The target is a DUF1905 domain-containing protein from Actinomycetota.

Target sequence: MEHEFEFDAQLRLWDARKSDSWTFADLPTSVADEIADLAEGVARGFGSVRVEVTIGTSTWRTSIFPGATTYVLPVKAAVRRAQGVEAGDVARVRLGLVDV

Starting nanobody, numbered sequentially along the chain: EVQLVESGGGLVQPGGSLRLSCAASGFPIGLAFISWVRQAPGKGLEWIGRITPRGTTNYNPSLKSLVTISRDNSKNTLYLQMNSLRAEDTATYYCARFDNVPFDPSTGEFRYMGYWGQGTTVTVSS

This is the structural model for those sequences.
Amino acid sequence: MEHEFEFDAQLRLWDARKSDSWTFADLPTSVADEIADLAEGVARGFGSVRVEVTIGTSTWRTSIFPGATTYVLPVKAAVRRAQGVEAGDVARVRLGLVDV
Amino acid sequence: EVQLVESGGGLVQPGGSLRLSCAASGFPIGLAFISWVRQAPGKGLEWIGRITPRGTTNYNPSLKSLVTISRDNSKNTLYLQMNSLRAEDTATYYCARFDNVPFDPSTGEFRYMGYWGQGTTVTVSS
């Protein structure tokens, strides 16, 4: 990946009152600014960007989505279980842009 | 309370231009991802583009040549400049601030934004 980023992010629940099927990581705003610049003209749908993500030993492809103030990375429960992390924990995220 | 109010819609001839405004209150527009979205009669929502807090704009590729998004943070106002308008651009135009839960986890589809204006109607007709 020519455009790779590495950062720490705290995992948060989708809805604190609901199933923990998904958690989210908010990208640091400095990373989001760089991604927005690189993704100009290739963003999909409502401005989502395709990425390849690594947390620990789990690597998968997904999209990051524009949230209220930054991009939001969805993380499935299966990835959390494989990596032994839960909502509230800080995870080290490596993220590369796909098709950019 | 967060409010978004669109204005500037109206009747315009094909090939014409129009600038829409979105006045925001209850939050600084310069700190948010704000989008323009439209809905033609009887159709679904179509995302036009967005501006980020840094001022970076991204557009729907099919509309990129027709539109420009800008803002004036001192007026807390977002703008949509539209040029070379066609009959198919007839729609209600909305500005919206994204939710911090941006997709449906059961389908993986992007969810609609959390705060919306009432919309302003643009009619392109000869």
């Amino acid at each position: 990946m020519e455009h790779e980023f590495e950062f720490d992010a705290q995992l948060r629940l989708w809805d604190a009152r609901k199933s923990d099927s998904w958690t989210f990581a908010d990208l640091p705003t400095s990373v989001a600014d760089e991604i927005a610049d690189l993704a100009e003209g290739v963003a999909r749908g409502f401005g989502s960007v395709r990425v390849e993500v690594t947390i620990g030993t789990s690597t998968w492809r997904t999209s990051i989505f524009p949230g209220a103030t930054t991009y939001v990375l969805p993380v499935k429960a299966a990835v959390r279980r494989a990596q032994g992390v839960e909502a509230g924990d800080v995870a080290r995220v490596r993220l590369g842009l796909v098709d950019v | 309370e967060v409010q978004l109010v669109e204005s500037g819609g109206g009747l315009v001839q094909p090939g014409g231009s129009l600038r829409l405004s979105c006045a925001a209150s209850g939050f600084p527009i310069g700190l948010a991802f704000i989008s323009w979205v439209r809905q033609a009669p009887g159709k679904g929502l179509e995302w036009i583009g967005r501006i980020t807090p840094r001022g970076t704009t991204n557009y729907n590729p099919s509309l990129k040549s027709l539109v420009t998004i800008s803002r004036d943070n001192s007026k807390n106002t977002l703008y949509l400049q539209m040029n070379s308008l066609r009959a198919e651009d007839t729609a209600t135009y909305y500005c919206a601030r994204f939710d911090n839960v941006p997709f449906d986890p059961s389908t993986g589809e992007f969810r609609y934004m959390g705060y919306w204006g009432q919309g302003t109607t643009v009619t392109v007709s000869s």

All structures and binding effects here are predictions from computer models, not measurements.

## Round 1: Phe33 to Trp

Next to the starting design, the Phe33 to Trp variant is predicted to bind better. In the binder's first binding loop, CDR1, Phe33 rests against target Pro66, Thr69 and Thr70 and shares a backbone hydrogen bond with target Ala68.

Tryptophan keeps all of this, extends the packing to target Ala32, Ala68 and Tyr71, and hydrogen bonds to the backbone of target Thr69. Its larger ring system and its NH donor, which phenylalanine lacks, probably explain the gain. This variant becomes the parent, the design on which further mutations are made.

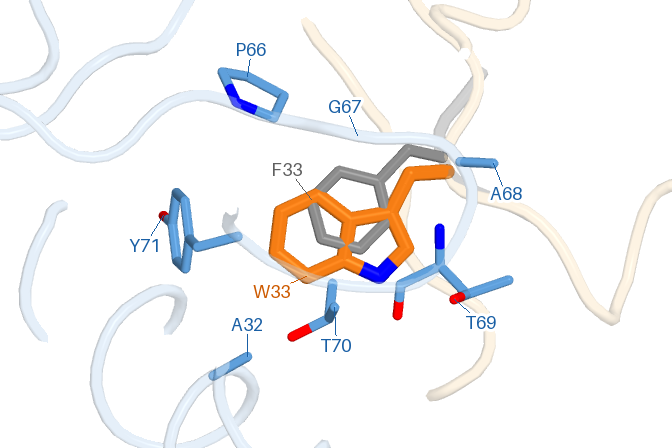
Phe33 to Trp beside target Pro66, Thr69 and Tyr71, with the old side chain gray, the new one orange and target residues blue. Each close-up shows one of several predicted models, with close polar atoms joined by dashes; the text goes by what most predictions agree on, which may be fewer bonds.

## Round 2: Leu31 to Asp and Val101 to Leu

Leu31 to Asp in CDR1, together with Val101 to Leu in CDR3, leaves predicted binding about as it is. Binder position 31 only grazes target Thr69 with either side chain. Leu101 reaches target Phe24 and Phe65, and binder Asp104 gains a salt bridge to target Lys18, but other CDR3 residues lose contact with target Trp22 and Phe46. The gains and losses may cancel, and the parent stays.

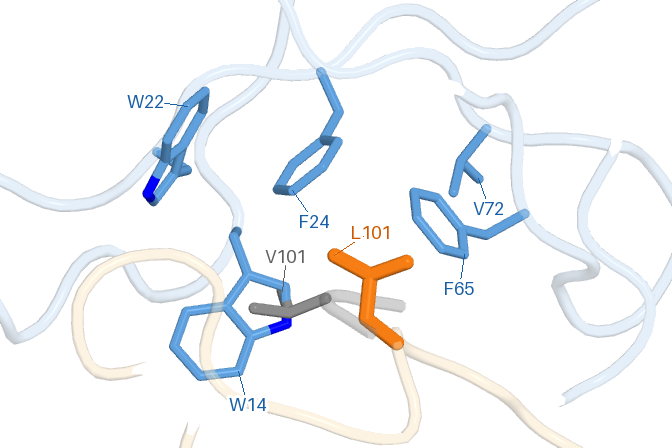
Val101 to Leu among target Trp14, Phe24 and Phe65.

## Round 3: Arg97 to Met

If Arg97 to Met is introduced, binding is expected to suffer. At the base of CDR3, methionine settles against target Ala68, which arginine hardly reaches, and the loop gains contacts with target Arg12, Trp14 and Phe46. These added contacts do not explain the decline. The binder keeps Arg97.

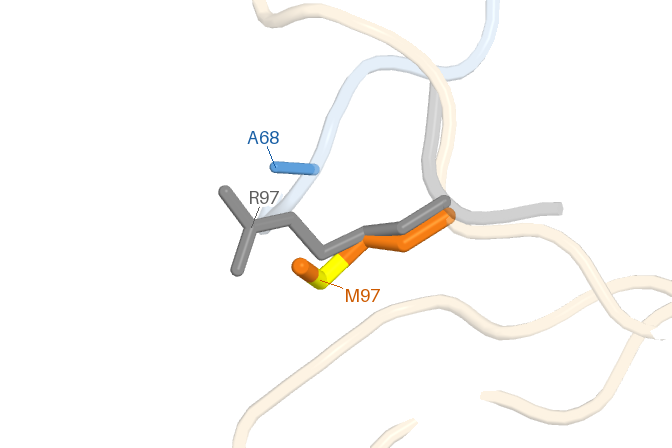
Arg97 to Met next to target Ala68.

## Round 4: Ala32 to Tyr and Asn100 to Asp

The binder with Ala32 to Tyr and Asn100 to Asp is a stronger predicted hit than the parent. In CDR1, the small alanine only brushes target Ala68, whereas tyrosine lies against both Ala68 and Thr69. In CDR3, position 100 trades packing on target Trp14 for hydrogen bonds, one from its own backbone to target Arg12 and another to the backbone of target Ala68.

Either mutation could be tightening the hold on the target loop that binder Trp33 already grips, so neither gets sole credit. Both are carried forward.

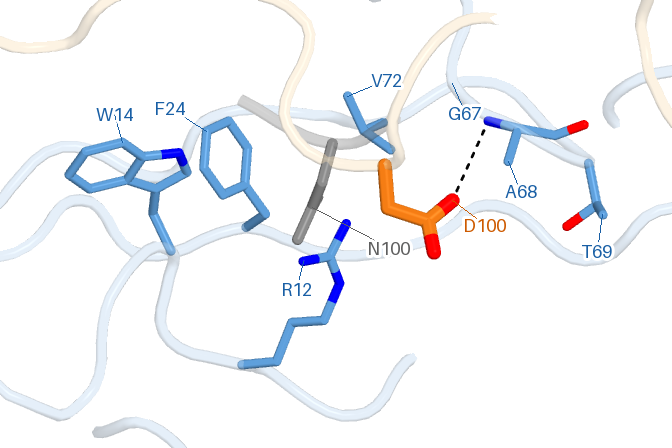
Asn100 to Asp near target Arg12, Trp14 and Ala68.

## Round 5: Trp33 to Ile

Compared with the parent, the Trp33 to Ile variant is predicted to bind far worse. The model finds no reliable way to place it on the target. A short, branched side chain presumably cannot replace tryptophan's broad face, and it has no donor for the backbone of target Thr69. Trp33 stays.

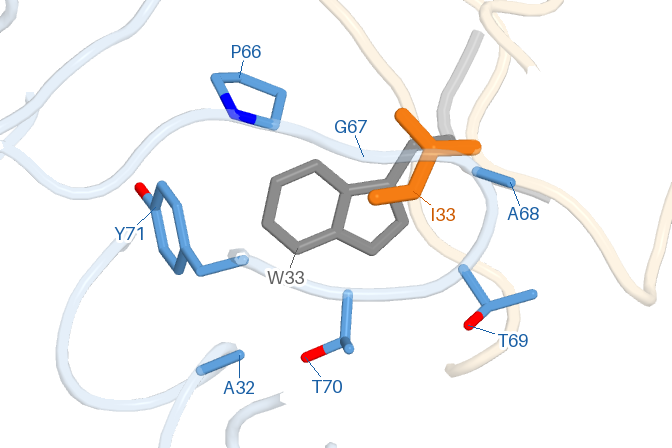
Trp33 to Ile with target Ala32 and the stretch from Pro66 to Tyr71.

## Round 6: Asn58 to Ser and Pro105 to Ser

Asn58 to Ser in CDR2, paired with Pro105 to Ser in CDR3, weakens predicted binding. Ser58 preserves the hydrogen bond to the backbone of target Ala36 but no longer packs against that residue. Pro105 touches target Trp14 and Trp22, while serine holds only Trp22. Thinner packing at either site could be responsible, and both mutations are dropped.

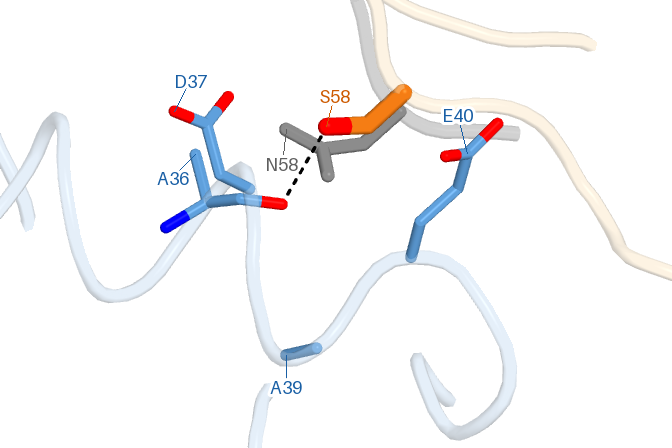
Asn58 to Ser beside target Ala36, Asp37 and Glu40.

## Round 7: Thr57 to Ile

With Thr57 to Ile introduced, the computed verdict is an improvement. This CDR2 position only skims target Glu40 before and after. Elsewhere, binder Arg50 loses its hydrogen bond to target Tyr71, and binder Lys64 loses its packing on target Glu40. The contacts offer no clear reason for the gain, but Ile57 joins the parent.

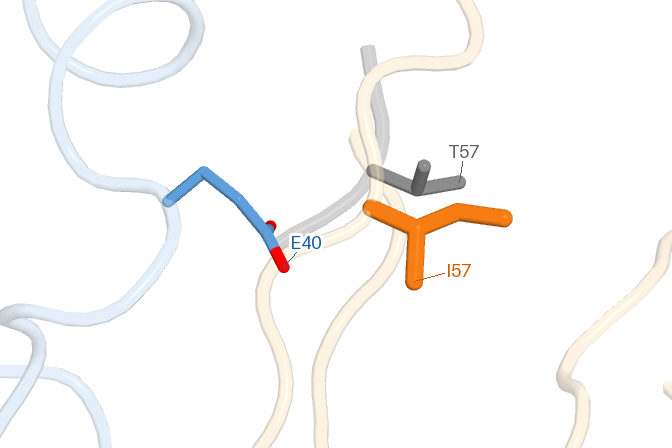
Thr57 to Ile near target Glu40.

## Round 8: Pro102 to Val

The binder with Pro102 to Val is predicted to be comparable to the parent. Proline sits in a hydrophobic patch formed by target Phe24, Phe65 and Val72, whereas valine contacts target Trp14. Neighbouring binder Val101 moves the opposite way, from Trp14 to Phe65, so CDR3 seems to compensate by swapping partners. The parent is unchanged.

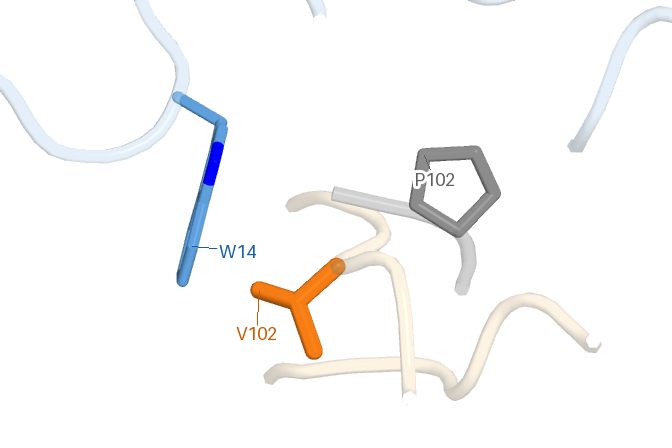
Pro102 to Val beside target Trp14, with the old binder laid onto the new pose.

## Round 9: Val101 to Leu

Next to the parent, the variant with Val101 to Leu alone binds worse in the model. Valine contacts target Trp14, and the longer leucine adds target Phe24, Phe65 and Val72. However, binder Pro102 loses target Phe65 while gaining Phe46, binder Phe98 loses target Pro66, and binder Tyr112 loses target Phe46. Leucine may be winning its contacts at the expense of the rest of the loop. Val101 is kept.

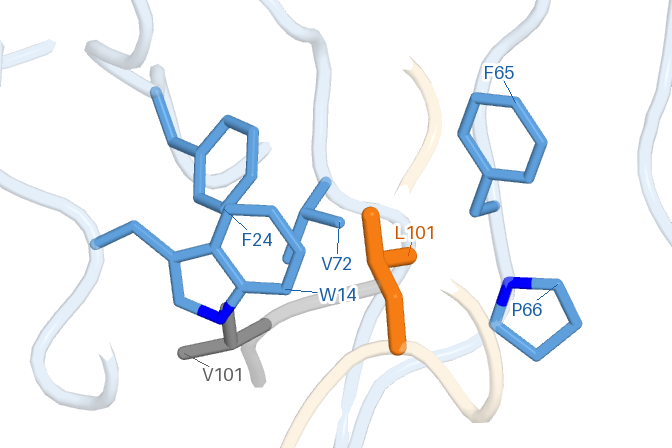
Val101 to Leu among target Trp14, Phe24, Phe65 and Val72.

## Round 10: Asn58 to Pro

The CDR2 mutation Asn58 to Pro weakens modelled binding. Asparagine hydrogen bonds to the backbone of target Ala36, while proline has no donor and makes only glancing contact with target Ala36 and Glu40. The lost bond, or proline's constraint on the backbone, probably outweighs a new salt bridge between binder Arg54 and target Asp33. Asn58 remains.

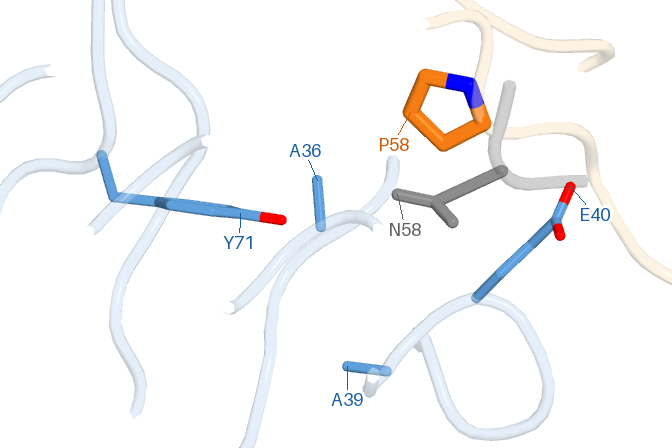
Asn58 to Pro near target Ala36, Ala39 and Glu40.

## Round 11: Arg111 to Ser and Tyr112 to Lys

If Arg111 to Ser and Tyr112 to Lys are introduced together, the prediction is impaired binding. In the parent's CDR3, Arg111 leans on target Trp14 and Tyr112 on target Phe46. Neither replacement keeps a stable contact, although binder Met113 picks up Trp14. Reduced packing on these aromatic rings is a likely cause, with each mutation's share unknown. Neither is kept.

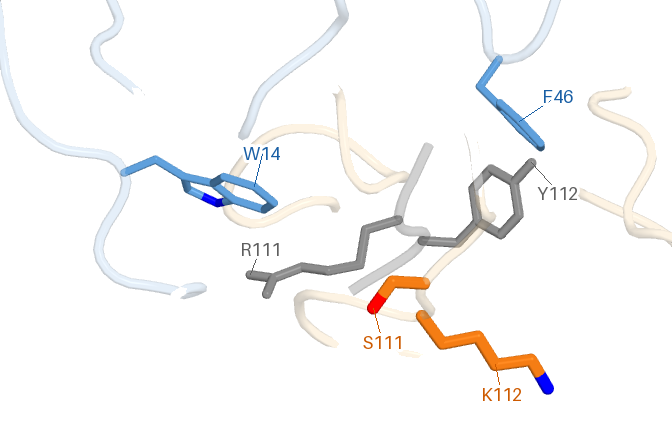
Arg111 to Ser and Tyr112 to Lys with target Trp14 and Phe46.

## Round 12: Trp33 to Tyr

The binder with Trp33 to Tyr is a weaker predicted hit than the parent. Tyrosine retains the packing on target Pro66, Ala68, Thr69 and Thr70, along with the backbone bond to Ala68. It loses target Ala32 and Tyr71 and the hydrogen bond to Thr69. As with phenylalanine, a single ring appears to fill only part of the site, so Trp33 stays.

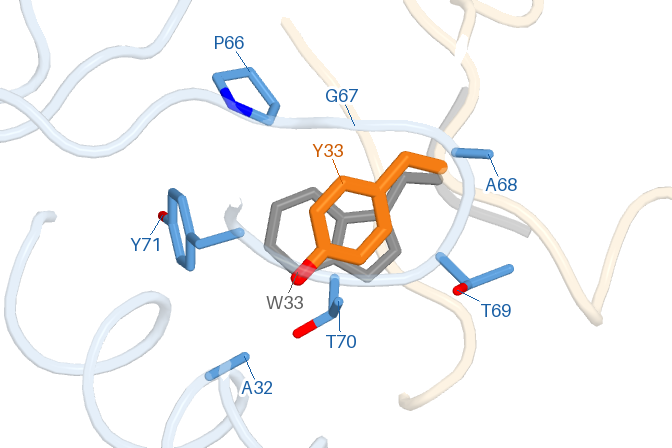
Trp33 to Tyr beside target Ala32, Pro66, Thr69 and Tyr71.

## Round 13: Trp33 to Met and Ser106 to Trp

Against the parent, the variant with Trp33 to Met and Ser106 to Trp is predicted to bind far worse. Methionine keeps the backbone bond to target Ala68, but gives up packing on target Ala32, Ala68 and Tyr71 and the bond to Thr69. In CDR3, position 106 goes from brushing target Lys18 to packing and hydrogen bonding with target Asp20. Binder Arg54 also loses its salt bridge to target Asp37.

Earlier rounds make position 33 the likelier cause, though Trp106 may contribute. Both mutations are discarded.

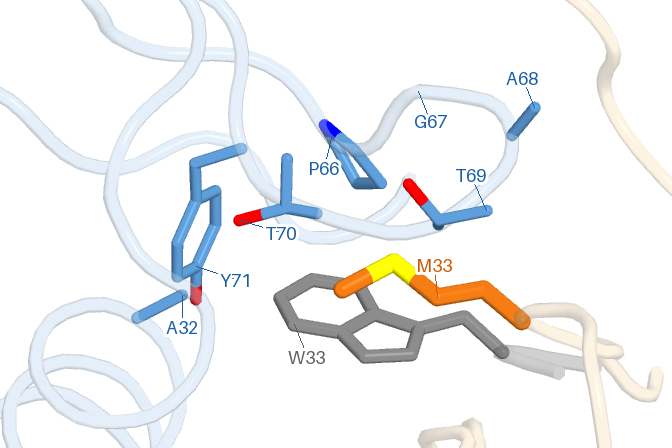
Trp33 to Met beside target Pro66, Ala68, Thr69 and Thr70.

## Round 14: Arg50 to Leu

Arg50 to Leu in the binder's CDR2 leaves computed binding much the same. In this parent, arginine only lightly touches target Ala36, Gly47 and Tyr71. Leucine makes a hydrophobic contact with target Pro66, while other contacts come and go across the interface. The positive charge seems dispensable, but with no clear gain the parent stands.

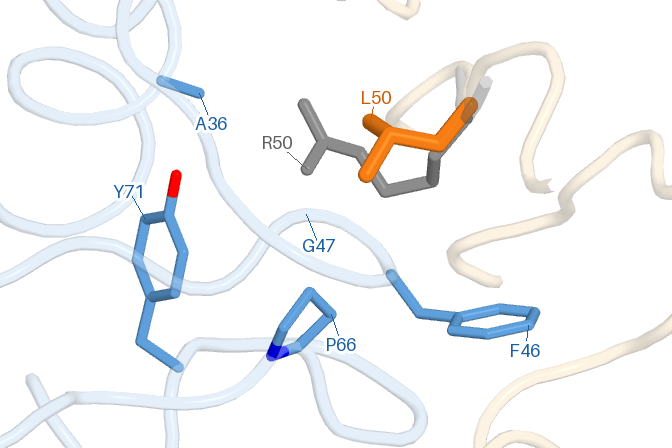
Arg50 to Leu among target Ala36, Gly47, Pro66 and Tyr71.

## Round 15: Arg50 to Val

With Arg50 to Val, the predicted verdict is weaker binding. Valine makes no lasting contact with the target. Binder Trp33 also loses target Ala32, and the binder's framework residues Leu45 and Trp47 lose target Phe46 and Ala43, respectively. Since leucine is tolerated, the problem is more likely valine's short, branched shape than the missing charge. Arg50 is retained.

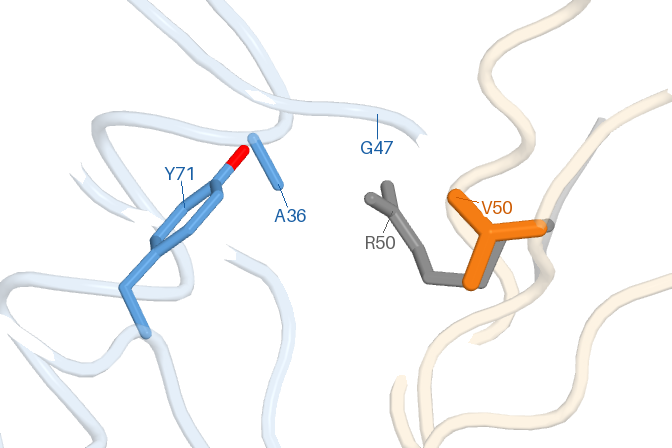
Arg50 to Val near target Ala36, Gly47 and Tyr71.

## Round 16: Val101 to Leu and Pro102 to Val

The binder with both Val101 to Leu and Pro102 to Val is about level with the parent in predicted binding. The two positions exchange roles: Leu101 takes target Phe24 and Phe65, and Val102 takes target Trp14. Leu101 alone is harmful in this same parent, so replacing the rigid proline may give it room. The pair is not carried forward.

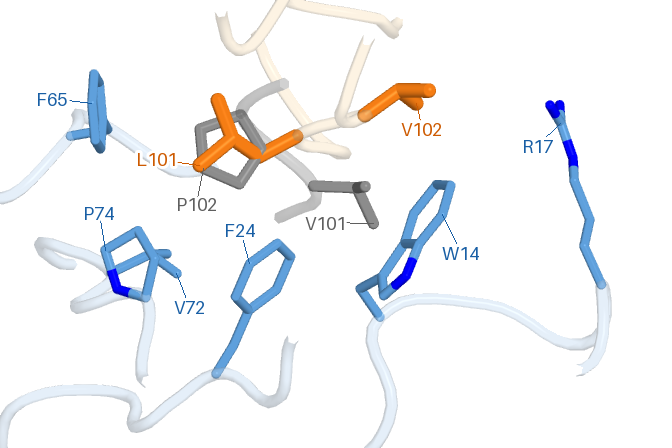
Val101 to Leu and Pro102 to Val among target Trp14, Phe24 and Phe65.

## Round 17: Trp33 to Glu

Next to the parent, the Trp33 to Glu variant is expected to bind far worse. No trustworthy bound arrangement emerges from the model. Glutamate removes the aromatic surface and would put a negative charge beside target Pro66 and Tyr71, where shedding its water is probably costly. The mutation is dropped.

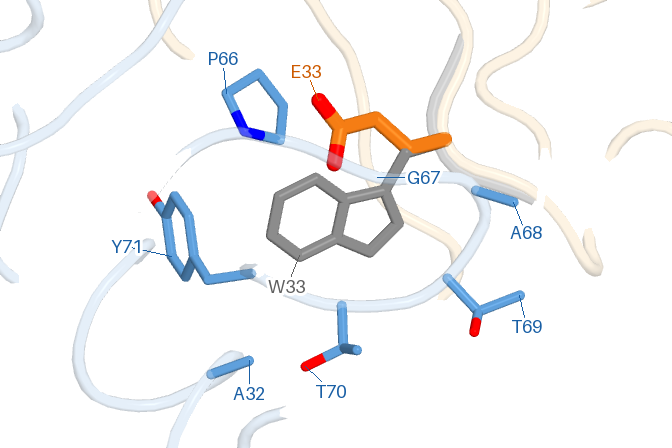
Trp33 to Glu near target Pro66, Thr69 and Tyr71, with the variant laid onto the parent's pose.

## Round 18: Trp33 to Gln and Arg54 to Tyr

Trp33 to Gln in CDR1, combined with Arg54 to Tyr in CDR2, greatly weakens predicted binding. The pair removes both the tryptophan ring and the charge that pairs with target Asp37. The modelled placement is too uncertain to read new contacts from, and this round cannot separate the two effects. Neither mutation is kept.

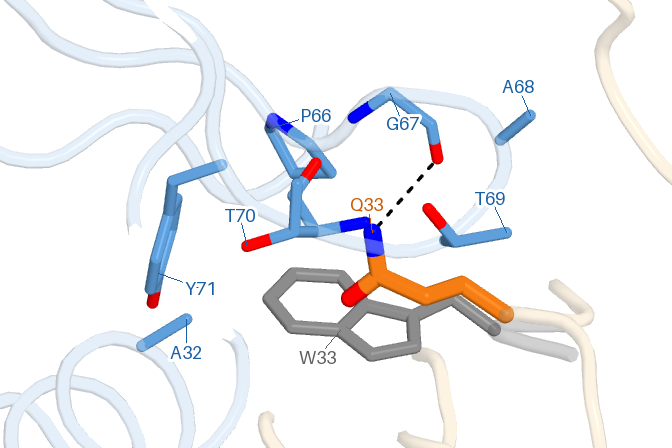
Trp33 to Gln with target Ala32 and the stretch from Pro66 to Tyr71.

## Round 19: Arg54 to Tyr

If Arg54 to Tyr is introduced alone, binding is predicted to decline. Tyrosine still rests on target Asp33, but a neutral ring cannot form arginine's salt bridge with target Asp37, which suggests that this acidic helix prefers a positive partner. The decline is smaller than in round 18, pointing to Trp33 to Gln as the source of the extra damage there. Arg54 stays.

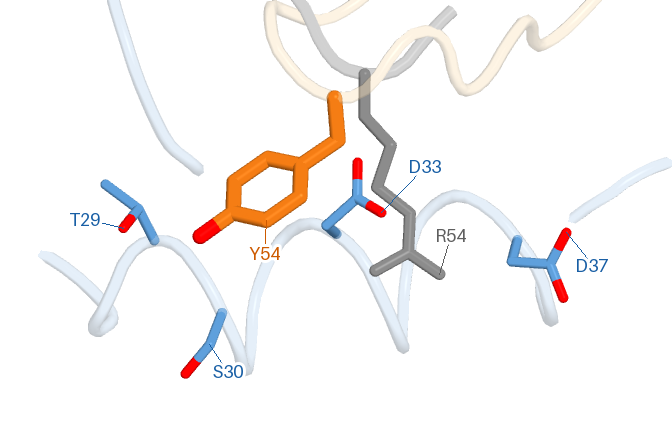
Arg54 to Tyr beside target Asp33 and Asp37.

## The resulting design

The best design is the parent established in round 7. It carries Ala32 to Tyr, Phe33 to Trp, Thr57 to Ile and Asn100 to Asp, and is predicted to bind far better than the starting nanobody, with a confidently modelled interface.

Final sequence: EVQLVESGGGLVQPGGSLRLSCAASGFPIGLYWISWVRQAPGKGLEWIGRITPRGTINYNPSLKSLVTISRDNSKNTLYLQMNSLRAEDTATYYCARFDDVPFDPSTGEFRYMGYWGQGTTVTVSS

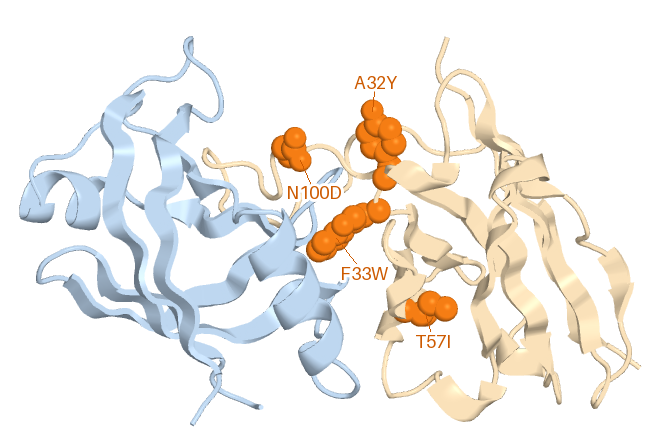
The whole final complex, with the target pale blue, the binder pale orange and the side chains that differ from the start as orange spheres.

## What this target wants

Above all, the predictions favor tryptophan at binder position 33, where it spans the target stretch from Pro66 to Tyr71 and hydrogen bonds to its backbone. Smaller aromatics do worse, and every variant with a non-aromatic residue there does far worse. Binder Tyr32 and Asp100, favored as a pair, engage the same stretch.

Along the target's acidic helix, the models prefer a positive side chain at binder position 54 and asparagine, a hydrogen bond donor, at 58. Binder position 50 accepts arginine or leucine, but does worse with valine. Binder Ile57 is favored over threonine and Arg97 over methionine, for reasons the contacts do not reveal.

The target's aromatic surface appears to want broad packing. Binder Val101, Pro102, Phe103, Pro105 and Arg111 together cover target Trp14, Trp22, Phe24 and Phe65, while binder Phe98, Phe110 and Tyr112 join framework Val37, Leu45 and Trp47 around target Phe46. Some hydrophobic swaps at binder positions 101 and 102 are tolerated. The predictions argue against trading CDR3 packing residues for small or polar ones that lose contact, and against enlarging one side chain at the cost of its neighbours' fit.